The target is the copper chaperone PCu(A)C from Burkholderiales, and the binder is a 90-residue helical miniprotein. Every structure and every effect on binding described here is computed rather than measured.

Target sequence: MTFISCLMTLLKEKFMKDLFVMFLLLMASASVRAEVTIDNPWVRATVPQQKFTGAFMQITSSTPARLVAAQSPVAEHLEIHEMKMESGVMKMREVPGLSILPGKVVQLSPGGYHVMFMGLKHQVKDGDMVPIKLIFERPDRQNEVVEIKAIARPLNAGSEKSE

Starting binder: DEKLKIIKSRIKELANNPDNGEDAFETLLSFIEELAKDNPKFREALQQLKDIHKYVRKIKKKKGGDDDDEEIKQAIIEFLAMFLFFIERD

The predicted pose of the binder on its target:
């Protein structure tokens, strides 16, 4: 009786420690979350037969991330591009990824970086809400996917109205 | 190659000449029309350029000319850069 009671007490104590450690591990895992934020996303509205357009936004992240891909149901293909003045000509190039460092706002603005829509399936009209899926690489982690809706603005809208 | 250099030069004229952009744009369209006779890439893009030009003229007449000029110029420059990227791409 006394030996069995002592053994049951020891097993109970060990079991509670194992449960507590397991609970702490679960809580630690639940504390890891995605920290990419997209502000002021918008798309340039198009004329009826236009097959390409651009999307613009501000991107921040609390951890290092890299924007590497984008997808949208409104176009066949999306790419990350940089618009840059070279030898007096505005030129565009695809960039393989855009680094987002903690504490810095990355601007996707007219005349700079943007998400290019290619092969638009229909006109993007002023006021349309355009769904965009943004794919971020993260060091030693699964990719983070951020889904947003960007409002379409007319051709005569400025680049920075909401700041 | 040589035709691309001419296109780039005319786009540079558009970007650097805000006061005569209409004439420069019409000159670019005429050159692209000639190229579109022999090249499907230019033919597809030509219609988009014509539609953009028509829309810009409509906005300028409706707004009295000067309103929103910088926003419209930026949009045209962006479109031309996208167009150039598209025709240069394989």

The binder's fourth helix lies across the target's strands. Its Ala81, Met82 and Phe85 meet a methionine-rich surface comprising target Met83, Met90, Met92 and Met116, while its Phe79 rests on target Gln50 and Phe52. Binder Glu78 forms a salt bridge with target Arg44, and binder Arg89 pairs with target Glu79 and Glu94. The third helix touches the target loops around Val47 and Leu155, and the first reaches target Val89.

Each variant makes replacements in the binder and is compared with the running best, initially this design.

Do Gln48Asn and Val56Leu together hurt binding?

Prediction: No, they help, and both are carried forward. In the third helix, Gln48 hydrogen-bonds to the backbone of target Lys51. The shorter Asn48 bonds to the backbone of Gln50 instead and packs against Val47. Leu56 reaches target Asn156, where valine had no lasting contact. A closer fit to these loops may outweigh the losses elsewhere, including binder Asp68's hydrogen bond to Asn156, but neither replacement can be credited alone.

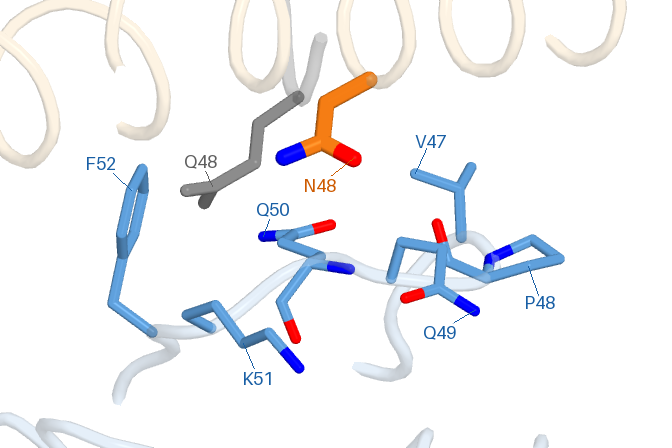
Gln48Asn beside target Val47, Gln50 and Lys51, with the old side chain gray, the new one orange and target residues blue. These views use one predicted model apiece and draw its polar contacts as dashes; the text follows the consensus of the predictions, so the two can differ.

How does a variant with Lys12Glu and Glu78Trp compare with the running best?

Prediction: It binds about as well, and is not kept. Position 12 shifts from target Gly88 to Val89. Trp78 spreads over target Arg44, Thr53, Gly54, Phe56, Met83, Met92 and Pro110, but cannot form glutamate's salt bridge with Arg44. The added packing may merely repay that loss.

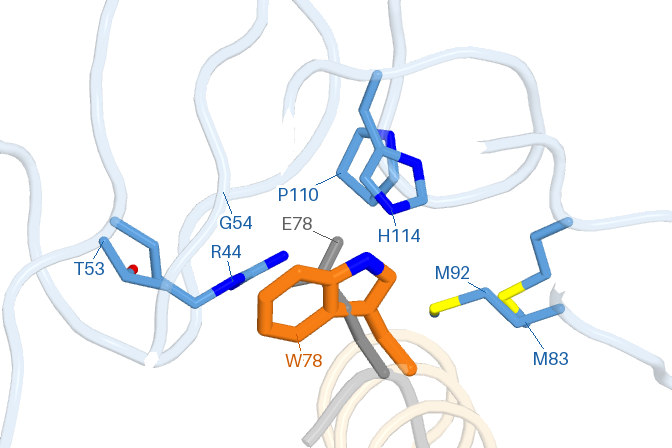
Glu78Trp among target Arg44, Thr53, Met83, Met92 and Pro110.

Would passing over Lys8Val with Phe85Met mean missing a better binder?

Prediction: No, binding declines sharply, and the pair is dropped. Val8 removes a positive charge near target Lys91 and makes no stable contact itself. Met85 touches target His81 and Met92, as phenylalanine did. These contacts do not explain so large a decline.

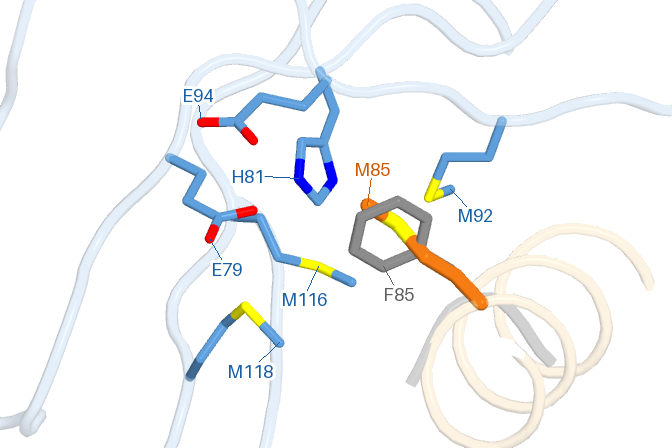
Phe85Met near target His81 and Met92.

Were the binder to carry Phe86Ile, how would it fare?

Prediction: Likely better than the running best, so Ile86 stays. Phe86, on the fourth helix, has no persistent contact, whereas isoleucine packs against target Phe52, Met116 and Met118. Binder Met82 also gains target Met83. This lone replacement suggests that a compact, branched side chain fits the hydrophobic patch better than a broad ring.

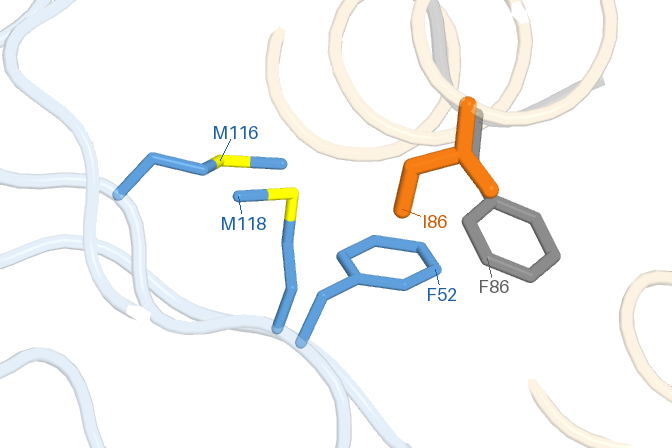
Phe86Ile beside target Phe52, Met116 and Met118.

If Asn48Thr and Met82Thr were the only differences from the running best, would binding remain the same?

Prediction: No, it would decrease, so neither is adopted. Thr48 keeps target Gln50 but loses Val47. Thr82 keeps target Phe52, Met92 and Met116 but loses Thr53 and Met83, and binder Ile86 slips off Met116. Short, polar threonine probably fills this central site less well than methionine, though either replacement could be responsible.

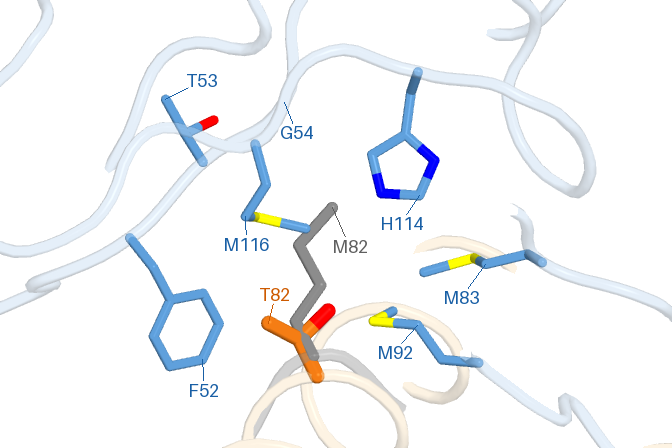
Met82Thr among target Phe52, Thr53, Met83, Met92 and Met116.

Do Ala75Val and Ala81Leu make this a better or a worse binder?

Prediction: A better binder, and both join the running best. Ala75 only grazes target Leu155, while Val75 packs against Arg44. Leu81 retains alanine's contact with target Met90 and adds Met83, which binder Met82 gives up. The larger hydrophobic side chains plausibly fill spare room along the fourth helix, although their separate contributions are unknown.

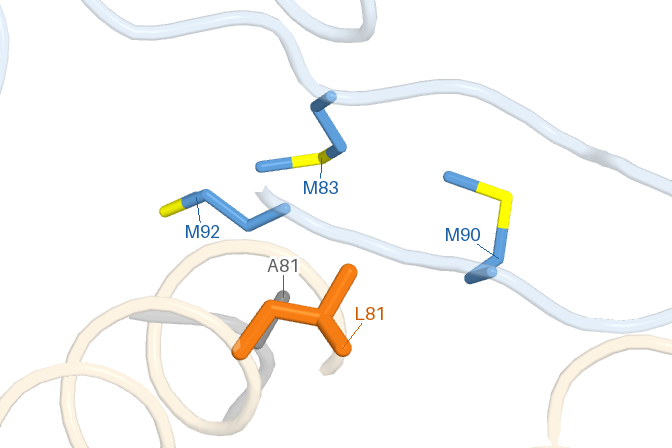
Ala81Leu beside target Met83, Met90 and Met92.

Does Phe79Tyr hurt binding?

Prediction: No, binding is essentially unchanged, and Phe79 remains. Both rings lie against target Gln50 and Phe52. The added hydroxyl finds no hydrogen-bond partner on the target, which may be why it brings nothing.

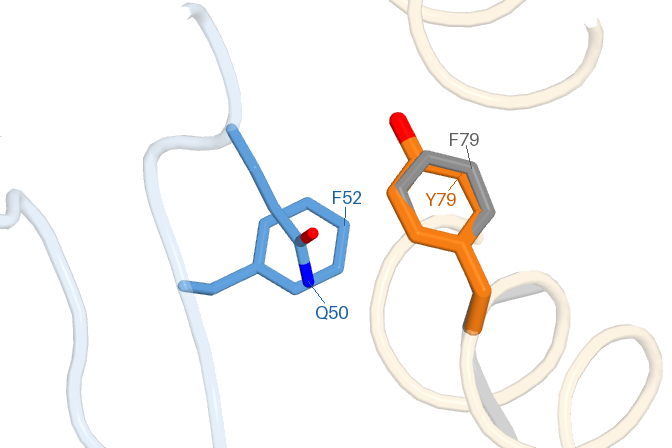
Phe79Tyr against target Gln50 and Phe52.

How does a variant with Gln74Met and Phe85Met bind, relative to the running best?

Prediction: Much as the running best does, so it is set aside. Position 74 trades a glancing touch on target Pro110 and Gly111 for an equally faint one on Met83 and Met90. Met85 preserves the contacts with target His81, Met92 and Arg93. Its tolerance here casts suspicion on Lys8Val for the earlier large predicted decline, though the surrounding design has since changed.

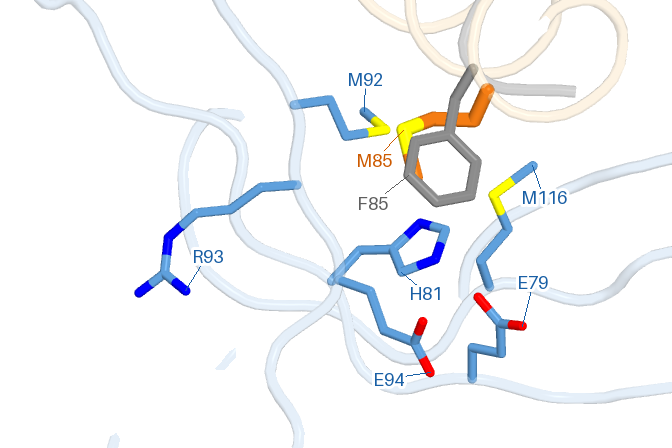
Phe85Met near target His81, Met92 and Arg93.

Would skipping Asp67Glu with Gln74Met mean missing a better binder?

Prediction: No, it binds about the same, and neither is retained. Asp67, in a binder loop, has no settled contact, while Glu67 comes near the like charge of target Glu163. Met74 leaves target Pro110 and Gly111 and just brushes Met83. Both positions seem too peripheral for these changes to matter.

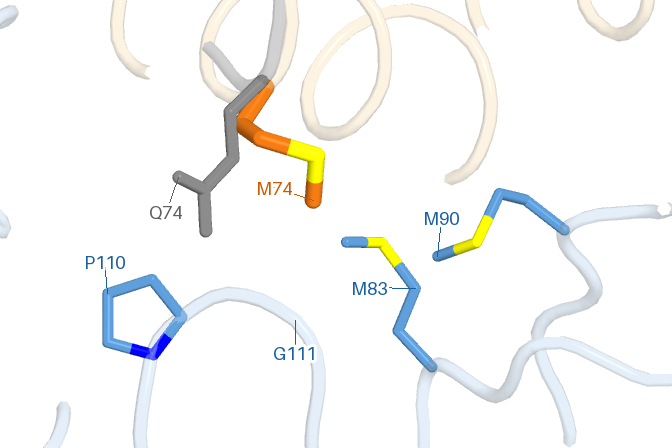
Gln74Met with target Met83, Met90, Pro110 and Gly111.

How would the binder fare with Asp51Lys and Ile86Phe?

Prediction: Likely worse than the running best, which stands. Binder position 51 packs against target Val47 with either charge. The restored Phe86 touches target Lys51, Phe52 and Met118, but misses isoleucine's contact with Met116. This agrees with the earlier preference for isoleucine, although the charge reversal may also contribute.

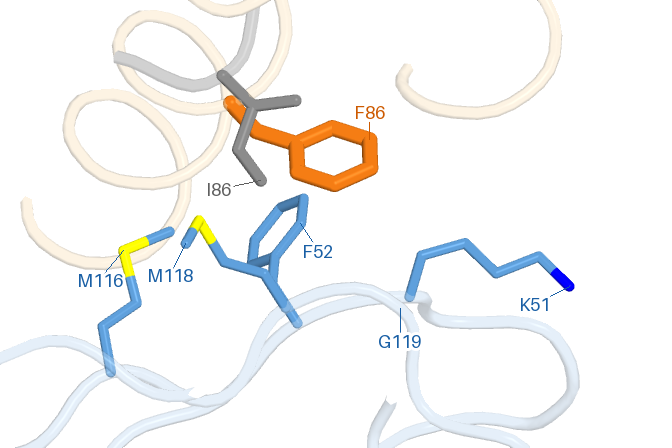
Ile86Phe near target Lys51, Phe52, Met116 and Met118.

With Lys62Gly and Phe79Tyr as the only differences, would binding remain the same?

Prediction: Yes, roughly, and the pair is left behind. Neither lysine nor glycine at position 62, in the third helix, holds on to the target. Tyr79 again matches phenylalanine on target Gln50 and Phe52. Binder Asn48 picks up target Gln49 without evident benefit.

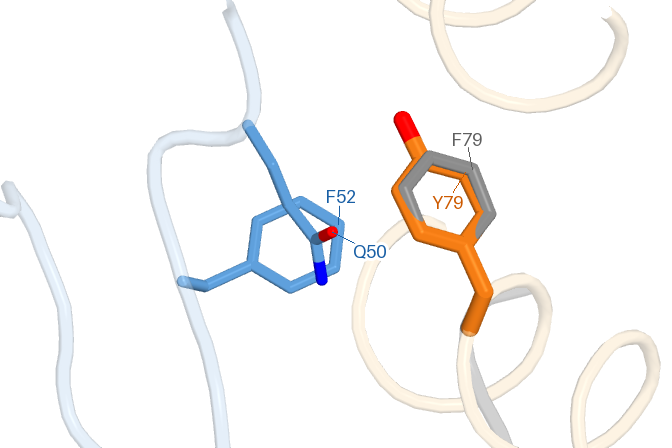
Phe79Tyr beside target Gln50 and Phe52.

Do Phe79Tyr and Phe85Tyr make a better or a worse binder?

Prediction: Neither; it stays comparable, and both phenylalanines remain. Tyr79 keeps the same partners. Tyr85 hydrogen-bonds to target Glu79 and holds on to His81, exchanging Met92 and Arg93 for Met116 and Met118. Meanwhile, binder Arg89 loses its salt bridge to target Glu94, so the polar gain and loss may cancel.

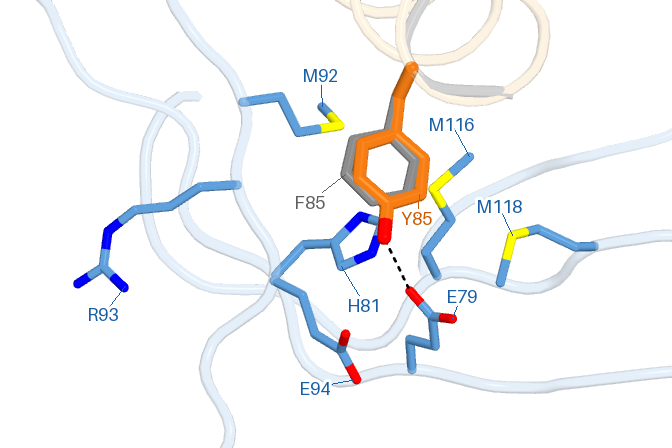
Phe85Tyr among target Glu79, His81, Glu94, Met116 and Met118.

Does Arg10Phe hurt binding?

Prediction: No, it makes little difference, and is not taken up. Neither side chain at this first-helix position engages the target, so the ring presumably has nothing there to pack against. Binder Met82 regains target Met83, to no clear effect.

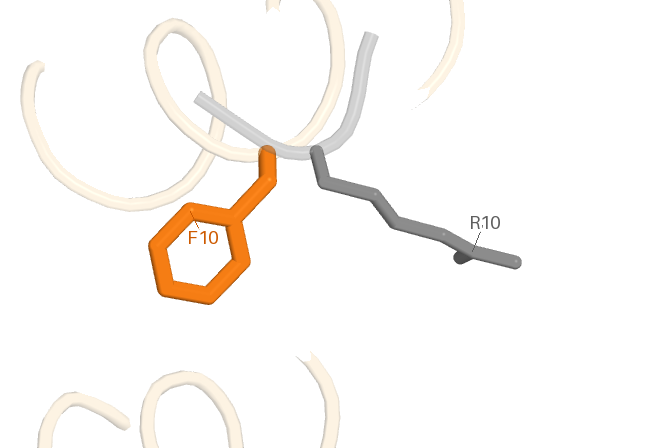
Arg10Phe, with no target residue close enough to be drawn.

How does a variant with Phe79Trp and Met82Thr compare with the running best?

Prediction: It binds more weakly, and is discarded. Trp79 keeps target Gln50 and Phe52 without adding a partner. Thr82 loses target Thr53, binder Ile86 again loses Met116, and binder Asn48 loses Val47. Both variants containing Thr82 fare worse, which points to a need for methionine's reach, though threonine is never tried alone and the bulky tryptophan could share the blame.

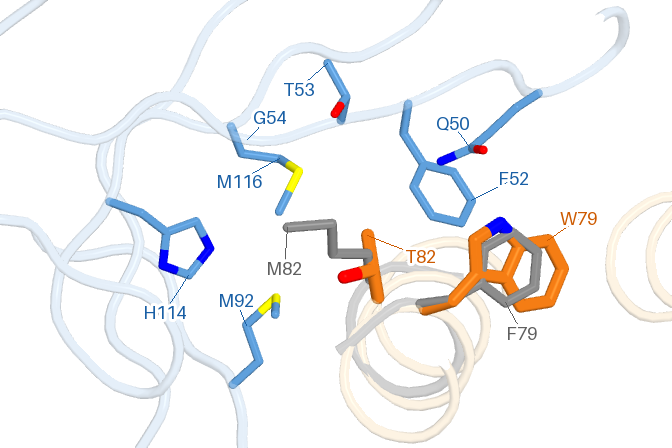
Phe79Trp and Met82Thr with target Gln50, Phe52, Thr53, Met92 and Met116.

Would leaving out Gln74Met, taken on its own, mean missing a better binder?

Prediction: No, it binds about the same, so Gln74 stays. Glutamine skims target Pro110 and Gly111, and methionine makes no sustained contact. As in the paired variants, a hydrophobic side chain seems to find little to grip here.

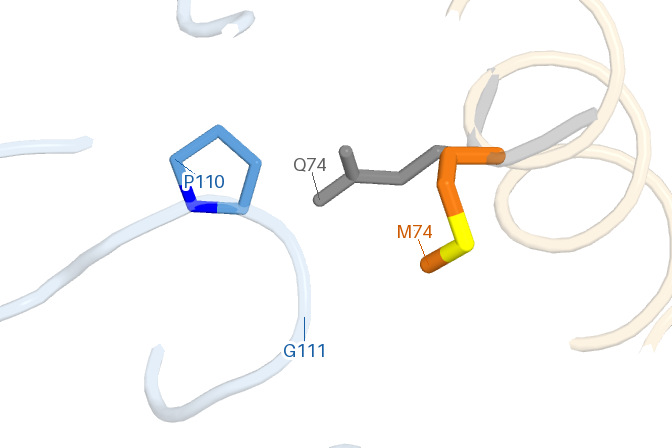
Gln74Met near target Pro110 and Gly111.

The best design overall carries Gln48Asn, Val56Leu, Ala75Val, Ala81Leu and Phe86Ile. It is predicted to bind far better than the starting design, and its interface is modelled with confidence.

Final binder: DEKLKIIKSRIKELANNPDNGEDAFETLLSFIEELAKDNPKFREALQNLKDIHKYLRKIKKKKGGDDDDEEIKQVIIEFLLMFLFIIERD

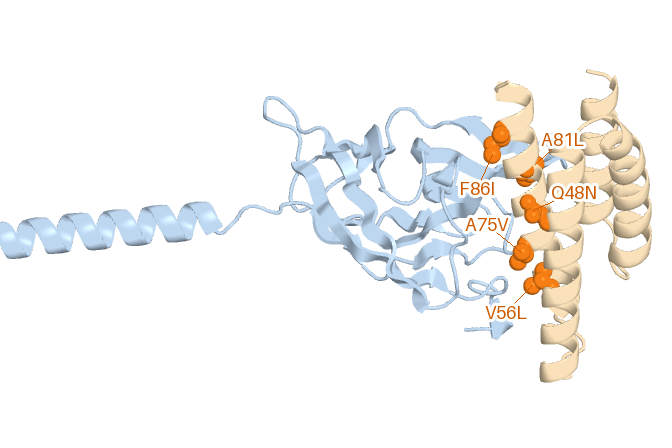
The final complex, with the target pale blue, the binder pale orange and the side chains that differ from the start as orange spheres.

Against this target, the predictions favor a hydrophobic face on the binder's fourth helix, fitted to the target's methionines and Phe52. They favor a long, flexible methionine at binder position 82 and a branched isoleucine at 86, the only gain traced to a single replacement. Val75 and Leu81 help as a pair, covering target Arg44, Met83 and Met90. Position 79 accepts phenylalanine or tyrosine, and position 85 appears to tolerate either of those or methionine.

Around that core, the favored design keeps binder Glu78 against target Arg44, and binder Arg89 against target Glu79 and Glu94. Its third helix meets the target's loops with a short amide at 48 and a leucine at 56, also favored as a pair.

The predictions argue against phenylalanine at 86 and, less directly, against threonine at 82 and valine at 8. They show no advantage in the extra bulk tried at 78 and 79, or in the replacements at outlying positions 10, 62, 67 and 74.